The target is a DUF167 domain-containing protein from a Candidatus Dojkabacteria bacterium.

Target sequence: MIINVKVTTRSRKSDVKVSDGVYLVSLKSLPFKNKANIELINTLSSYFNVSKSSIKILRGLKSRHKLVEIKQDDT

Starting nanobody binder, numbered sequentially along the chain: QVQLVESGGGLVQAGGSLRLSCAASGSKLSKYNTGWYRQAPGKQRELVAAINSLGKLLYADSVKGRFTLSRDNAKNTVYLQMNSLKPEDTAVYYCNVLGRRDYWGQGTQVTVSS

Structure prediction before any mutation:
């Protein structure tokens, strides 16, 4: 499954919402791209209850607007 | 393989209600991320409501408070109760199961007249 994500940093808590077909993900981290991207993967992993390796940022590594692939293995 | 059968669509007046069903076979829905998506003519498919394998719910802002997703594990079925329907809710509604690849039902038409 491929989703559109918009990231907000410096939030009080991690959260996931959906508006207009976009996943709005709030992160606690500062807007440093490496830390924010790691927290994004962790937040989505927890939200979807899938492994971190099941989540791949396809586009927008340096942008608030990202294209993300999510899979769930049948184990 | 998971097989999905959607039902419960139809024509309804604005302010009315419909209940969509998605019956699954081939695997237990409770193990997967499951959701309802919709696609109106000329628009991209969008998430309406989802439930993860732990039972956590997510709703699109446009339907929050009007639509309720539920899961009956004994019947291996997910439901979408749609209340206070608006003409803007007119779309084909699809059931989805997240796996190694996306699995989609054939869709059920919901038409809301003014």
């Amino acid at each position: 499954m491929i989703i559109n994500v918009k990231v907000t940093t410096r939030s009080r808590k991690s959260d996931v919402k959906v508006s207009d077909g976009v996943y709005l993900v709030s992160l606690k981290s500062l807007p440093f791209k490496n830390k924010a991207n790691i927290e994004l993967i962790n937040t989505l992993s927890s939200y979807f209850n899938v492994s971190k390796s099941s989540i791949k940022i396809l586009r927008g590594l340096k942008s608030r607007h990202k294209l993300v692939e999510i899979k769930q293995d049948d184990t | 393989q998971v097989q999905l059968v959607e039902s419960g669509g139809g024509l309804v007046q604005a302010g009315g209600s419909l209940r969509l069903s998605c019956a699954a076979s081939g695997s237990k829905l409770s193990k997967y991320n499951t959701g309802w998506y919709r696609q109106a003519p000329g628009k991209q498919r969008e998430l309406v409501a989802a439930i993860n394998s732990l039972g956590k719910l997510l709703y699109a802002d446009s339907v929050k408070g009007r639509f309720t997703l539920s899961r009956d594990n004994a019947k291996n079925t997910v439901y979408l109760q749609m209340n206070s329907l608006k003409p803007e809710d007119t779309a084909v509604y699809y059931c989805n199961v997240l796996g190694r690849r996306d699995y989609w039902g054939q869709g059920t038409q919901v038409t809301v007249s003014s």

All structures and binding outcomes here are computed predictions, and none comes from an assay.

## Step 1: L54A and L98F

The binder's L54, in CDR2, rests against the target's N49, while L98, in CDR3, lies on the target's M1, I70, K71 and Q72. What happens when L54A shrinks one leucine and L98F makes the other aromatic?

The variant is expected to be a weaker binder, so the starting design remains the parent sequence. No reliable pose emerges. Alanine may fall short of N49, or the rigid ring may fit poorly.

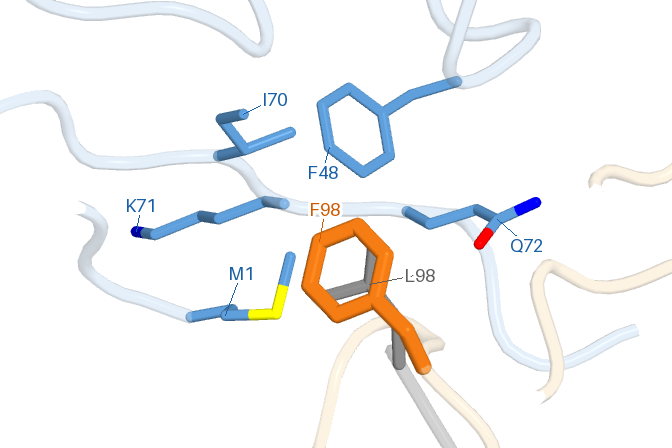
L98F beside the target's M1, F48, I70 and Q72, with the old side chain gray, the new one orange and target residues blue. Throughout, dashed lines are the polar contacts of just the one model drawn; the text follows the consensus of the predictions, so the two can differ.

## Step 2: Y32F and D102Y

In CDR1, Y32 leans on the target's Q72 and D74 and hydrogen-bonds to D74. In CDR3, D102 touches the target's M1 and bonds to its backbone. How do Y32F and D102Y fare?

The predicted effect is negative, and the binder's placement becomes uncertain. Aspartate may suit M1 because a chain's free amino terminus is positively charged, though either swap could be responsible.

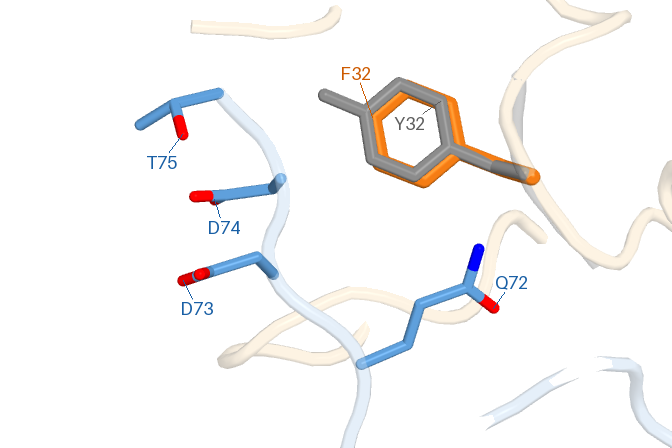
Y32F near the target's Q72, D73 and D74.

## Step 3: L58V and L98Q

L58, in CDR2, sits against the target's V18, Y23 and Y47, and L98 covers the target patch around M1 and I70. Can L58V and L98Q serve these surfaces?

This variant is far inferior by the score and has no dependable pose. Shortening one leucine and making the other polar probably weakens hydrophobic packing.

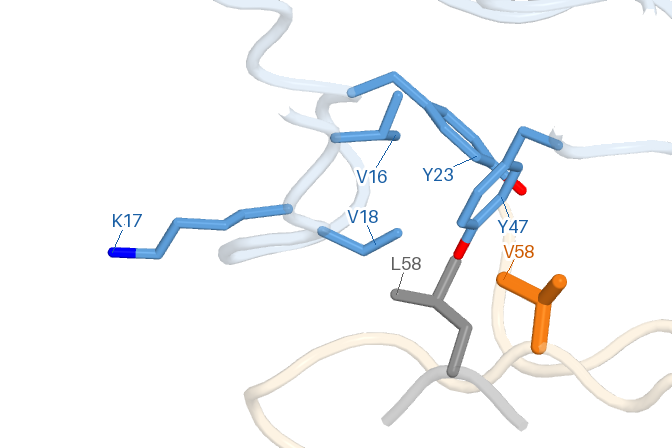
L58V near the target's V18, Y23 and Y47.

## Step 4: R100S and D102V

R100, in CDR3, forms a backbone-to-backbone hydrogen bond with the target's Q72, and D102 holds the target's M1. What follows from R100S and D102V?

A weaker binder is expected. S100 keeps the backbone bond and touches the target's D73 and D74, while V102 meets M1 without bonding to it. The binder's N33 also loses its backbone bond to Q72, and L98 slips off K71 and Q72. Those losses may outweigh the new packing.

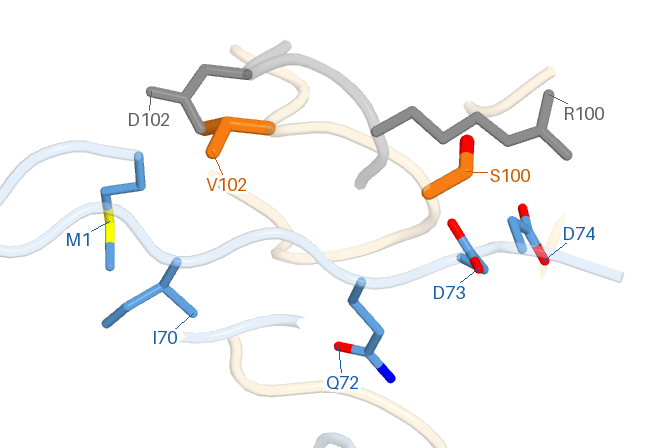
R100S and D102V with the target's M1, Q72, D73 and D74.

## Step 5: Y59W and R100D

Y59, in CDR2, only grazes the target's V18, whereas R100 pairs with the backbone of the target's Q72. What do a larger ring, Y59W, and a reversed charge, R100D, bring?

The predicted effect is strongly negative. With no trustworthy pose the cause is open, but D100 could be repelled by the target's acidic D73 and D74.

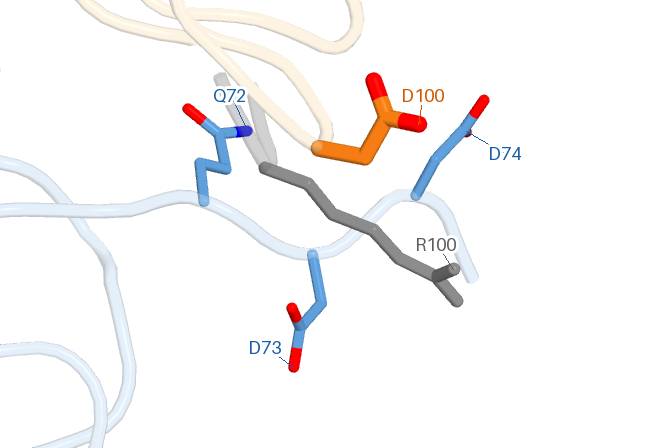
R100D laid onto the parent's pose, near the target's Q72, D73 and D74.

## Step 6: Y32W and N33G

Y32 contacts the target's Q72 and D74. Its CDR1 neighbor N33 packs against the target's F48 and hydrogen-bonds to both the F48 backbone and Q72. How does the loop take Y32W with N33G?

The result is expected to be a much weaker binder, with no clear placement. Glycine offers F48 no side chain and may loosen the loop, while tryptophan may crowd it.

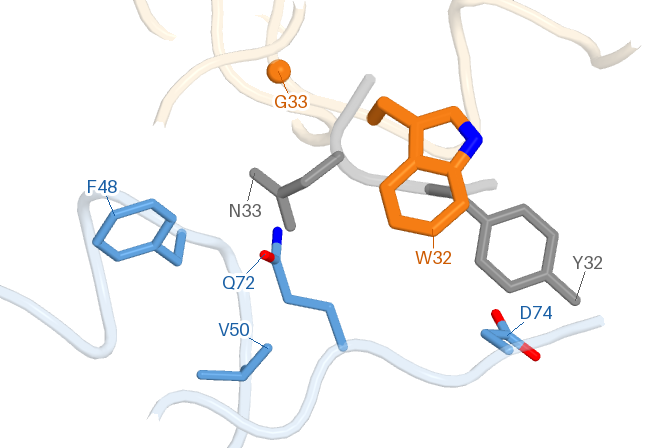
Y32W and N33G near the target's F48, Q72 and D74.

## Step 7: Y32F and L98M

Y32F removes the hydroxyl that bonds to the target's D74. L98M replaces the branched side chain lying on the target's M1, I70, K71 and Q72. What is their joint effect?

The variant is superior by the score and becomes the parent sequence. F32 still rests on Q72 and D74. M98 keeps M1, I70 and Q72, leaves K71 and reaches the target's F48, and the binder's framework Y37 now touches M1. Flexible methionine may follow this hydrophobic surface more closely, although neither swap is tested alone.

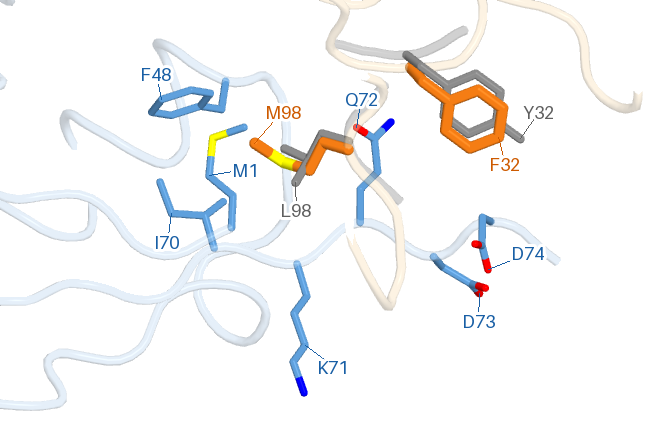
L98M and Y32F with the target's M1, F48, I70, Q72 and D74.

## Step 8: S53Y and G99S

S53, in CDR2, hydrogen-bonds to the target's N49, and G99, in CDR3, pairs backbone to backbone with the target's Q72. Is there room for S53Y and G99S?

The predicted effect is large and negative, and the model settles on no firm pose. Tyrosine may be too long to reproduce serine's bond, and a side chain at 99 may strain the loop.

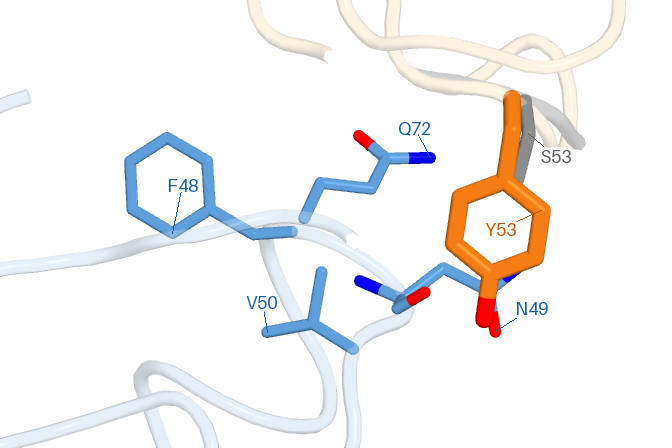
S53Y laid onto the parent's pose, near the target's F48, N49 and V50.

## Step 9: F32R and Y59F

F32 lies on the target's Q72 and D74, and Y59 brushes the target's V18. What comes of adding a positive charge through F32R and dropping a hydroxyl through Y59F?

The variant is inferior by the score. Yet R32 forms a salt bridge with D74 and bonds to the target's D73 backbone, while F59 stays peripheral. The binder's D61 and R100 gain bonds to the target's S19 and D74, respectively, but its Y37 leaves M1 and its N52 leaves F48. Exposed polar bonds compete with water and may not repay the lost packing.

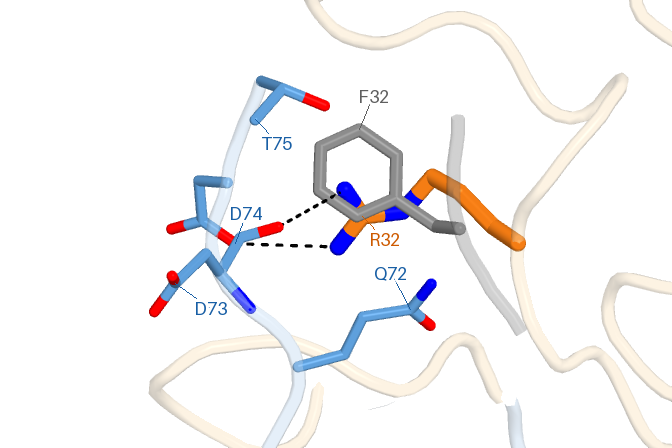
F32R beside the target's Q72, D73 and D74.

## Step 10: F32Y and D102A

F32 sits against the target's Q72 and D74, and D102 bonds to the backbone of the target's M1. What if F32Y restores the hydroxyl while D102A removes the acid?

A far weaker binder is expected, and its pose is unresolved. Alanine's side chain cannot hydrogen-bond to M1, a plausible cost, though tyrosine may contribute.

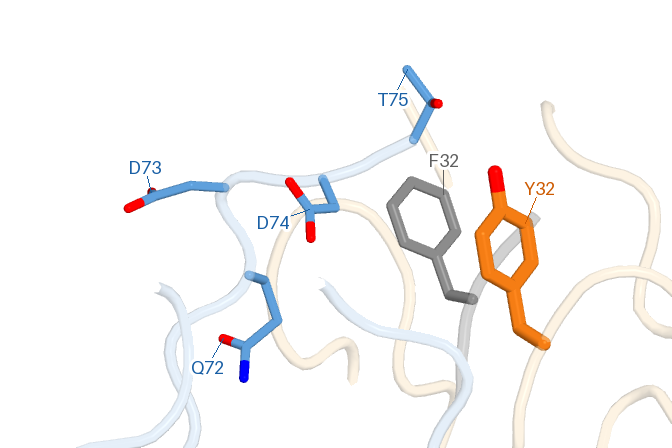
F32Y near the target's Q72, D73 and D74.

## Step 11: L54S and K56F

Within CDR2, L54 touches the target's N49 and K56 lies along the target's Y47. Do L54S and K56F suit these polar and aromatic partners?

By the score, the pair is greatly inferior. No convincing pose shows why. Serine may provide too little surface for N49, and the new ring may not stack with Y47.

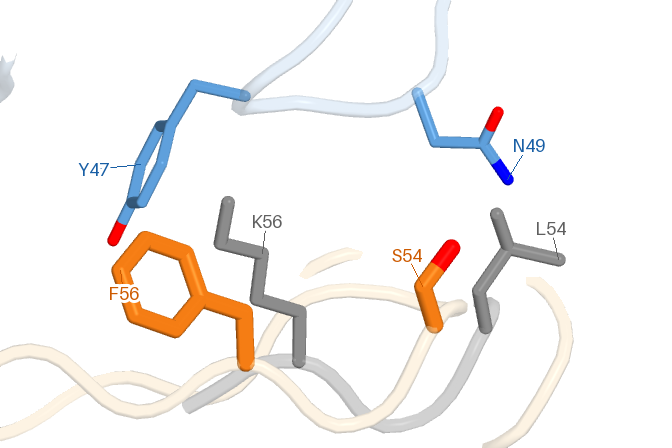
K56F and L54S near the target's Y47 and N49.

## Step 12: L54T and D102L

L54 covers the target's N49, and D102 both touches and bonds to the target's M1. How does the design respond to L54T and D102L?

The predicted effect is heavily negative, with placement again uncertain. Leucine matches aspartate's branching but lacks its charge, and threonine is shorter than the leucine it replaces. Either could matter.

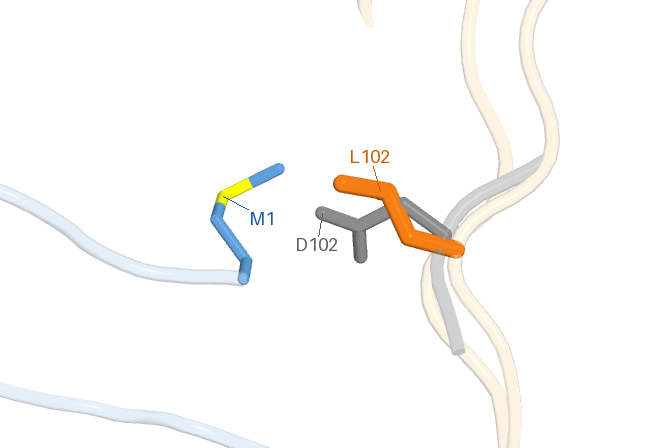
D102L laid onto the parent's pose, beside the target's M1.

## Step 13: N52L and R100Y

N52, in CDR2, bonds to the target's Y47 backbone and touches F48. R100 pairs with the target's Q72 and, in this parent, rests on D74. What do N52L and R100Y do?

The variant is expected to be a much weaker binder and cannot be placed reliably. Leucine cannot supply the side-chain bond, and tyrosine lacks the charge that presumably complements D74.

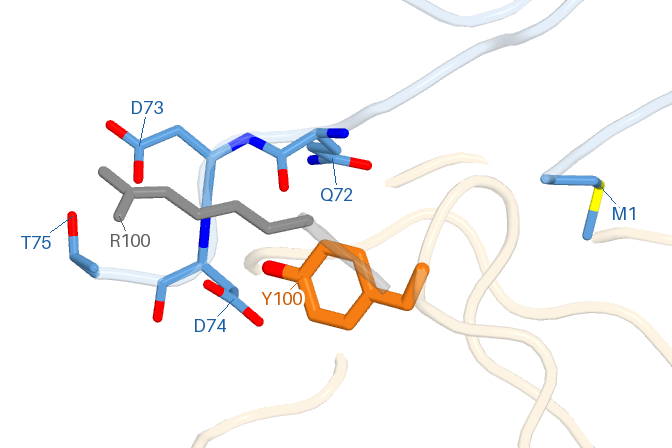
R100Y laid onto the parent's pose, near the target's Q72, D73 and D74.

## Step 14: N52D and R100L

N52 meets the target's Y47 and F48, and R100 meets its Q72 and D74. Is the answer different with N52D, which preserves shape, and R100L?

This pair is also far inferior by the score, without a credible pose. If N52 donates its bond to a backbone carbonyl, aspartate cannot substitute. Leucine, meanwhile, offers D74 no opposite charge.

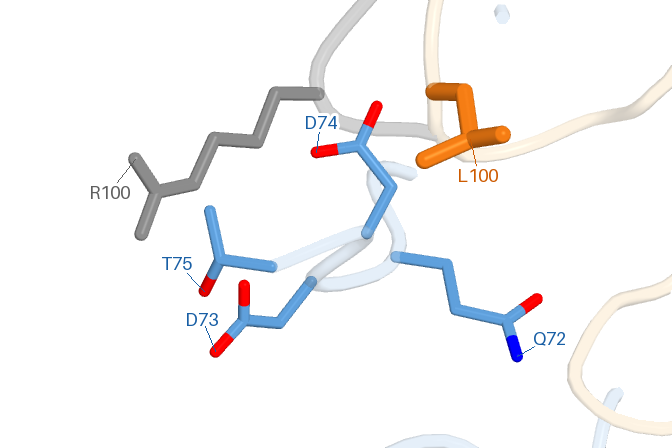
R100L laid onto the parent's pose, near the target's Q72, D73 and D74.

## Step 15: N33F and R100H

N33 links the target's F48 and Q72 through hydrogen bonds, and R100 contacts its Q72 and D74. What happens with rings at both sites, N33F and R100H?

The predicted effect is sharply negative. H100 retains arginine's contacts, and F33 packs against the target's Y47 and F48 but makes none of asparagine's bonds. The binder's N52 gains contact with N49, but its M98 leaves Q72, its L58 leaves Y23, and its E46 approaches the target's like-charged D20. A loosened hold on Q72 and this repulsion may explain the drop.

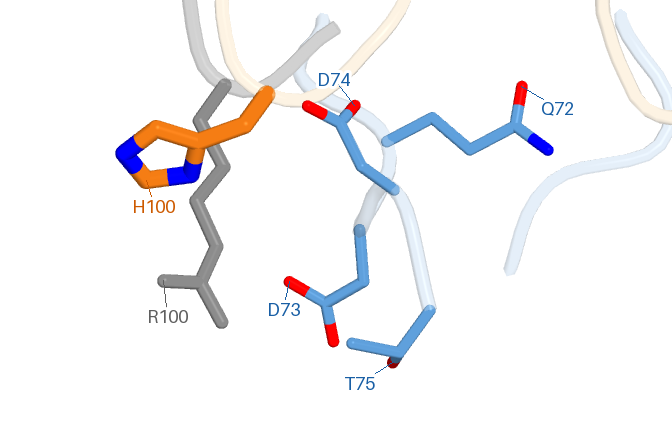
R100H beside the target's Q72, D73 and D74.

## Step 16: F32Y and N33I

F32 lies on the target's Q72 and D74, next to N33 with its bonds to the target's F48 and Q72. How do F32Y and N33I work together?

They are expected to give a far weaker binder, and no pose is well supported. Isoleucine branches close to the backbone and might disturb the loop's approach to Q72.

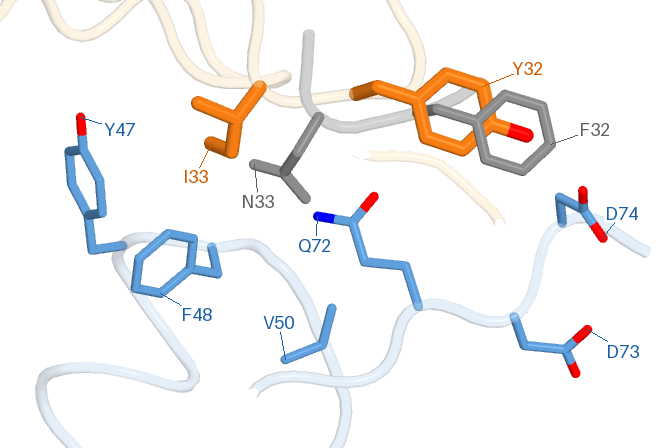
N33I and F32Y near the target's F48, Q72 and D74.

## Step 17: F32Y and G99S

F32 packs against the target's Q72 and D74, while G99 bonds to the Q72 backbone. What results when F32Y and G99S each add a hydroxyl near D74?

The variant is inferior by the score. Both new residues bond to D74 and keep the earlier contacts, but the binder's M98 loses Q72 and its framework L47 loses the target's Y23. As in step 9, extra polar bonds seem not to offset lost packing.

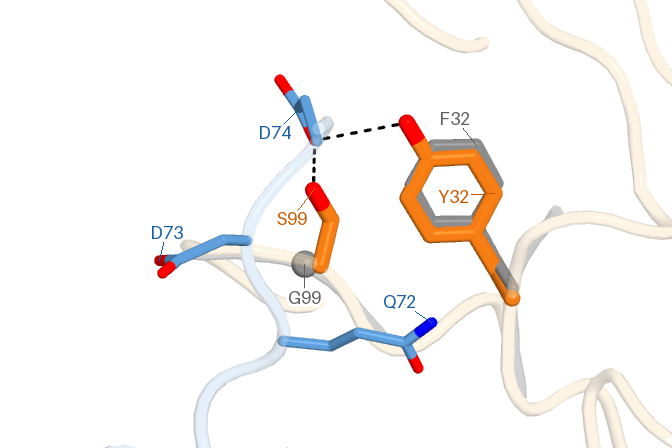
F32Y and G99S with the target's Q72, D73 and D74.

## Step 18: F32L and N33R

F32 presents a flat ring to the target's Q72 and D74, and N33 sits against the target's F48. Can F32L and N33R take their places?

A much weaker binder is expected, with no secure placement. Leucine gives up the flat surface, and arginine may put a charge in a poorly hydrated spot beside F48.

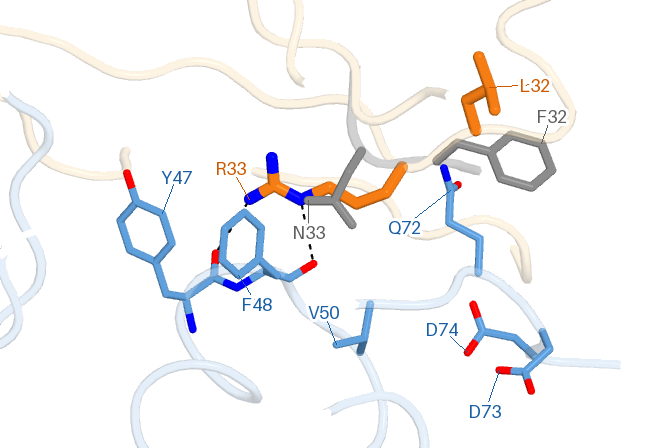
N33R and F32L near the target's F48, Q72 and D74.

## Step 19: N33Y and N96Y

N33 bonds to the target's F48 and Q72, whereas N96, at the base of CDR3, scarcely reaches the target's M1. What do two tyrosines, N33Y and N96Y, make of these positions?

The predicted effect is positive, and both swaps enter the parent sequence. Y33 gives up the side-chain bonds but packs against F48 and, unlike F33, keeps the backbone bond to Q72. Y96 now lies on M1. The binder's Y37 gains a bond to the target's Y23 and its N52 touches N49, while its L47, K56 and L58 lose Y23, Y47 and V18, respectively. Fuller coverage of M1 with Q72 still held may explain the gain, but the credit cannot be divided between the swaps.

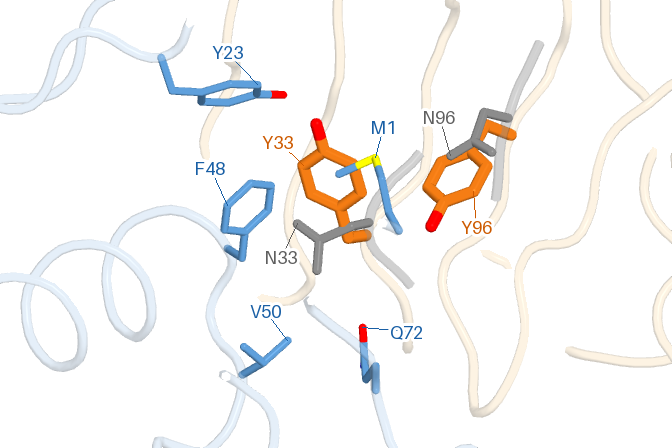
N33Y and N96Y with the target's M1, Y23, F48 and Q72.

## The resulting design

The best design overall carries Y32F, N33Y, N96Y and L98M. It is expected to be a far stronger binder than the start, and its interface is modelled with moderate confidence.

Final sequence: QVQLVESGGGLVQAGGSLRLSCAASGSKLSKFYTGWYRQAPGKQRELVAAINSLGKLLYADSVKGRFTLSRDNAKNTVYLQMNSLKPEDTAVYYCYVMGRRDYWGQGTQVTVSS

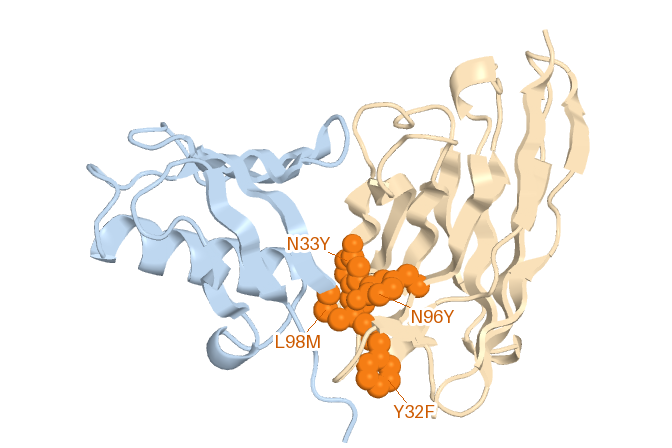
The final complex, with the target pale blue, the binder pale orange and side chains that differ from the start as orange spheres.

## What this target wants

The predictions favor hydrophobic coverage of the target's M1, F48 and I70. The binder supplies it with a flexible methionine at 98 and tyrosines at 33, 37 and 96. The target's Q72 is held by backbone bonds involving binder positions 31, 33, 99 and 100, with glycine preferred at 99 and phenylalanine alongside at 32.

Around this center, the predictions favor keeping the binder's D102 at the target's amino terminus and R100 near D74, where it forms a salt bridge in the final model and Y103 adds a hydrogen bond. The binder's N52, S53 and L54 supply short polar groups and packing for the target's Y47 to N49, while its L47, L58 and D61 cover V18 and Y47.

Because swaps come in pairs, the cautions are inferences. The predictions discourage replacing the binder's D102, R100 or N52, shortening L54 or L58, and putting phenylalanine or glutamine at 98. They also weigh against adding polar bonds to the target's D74 when packing elsewhere is the price.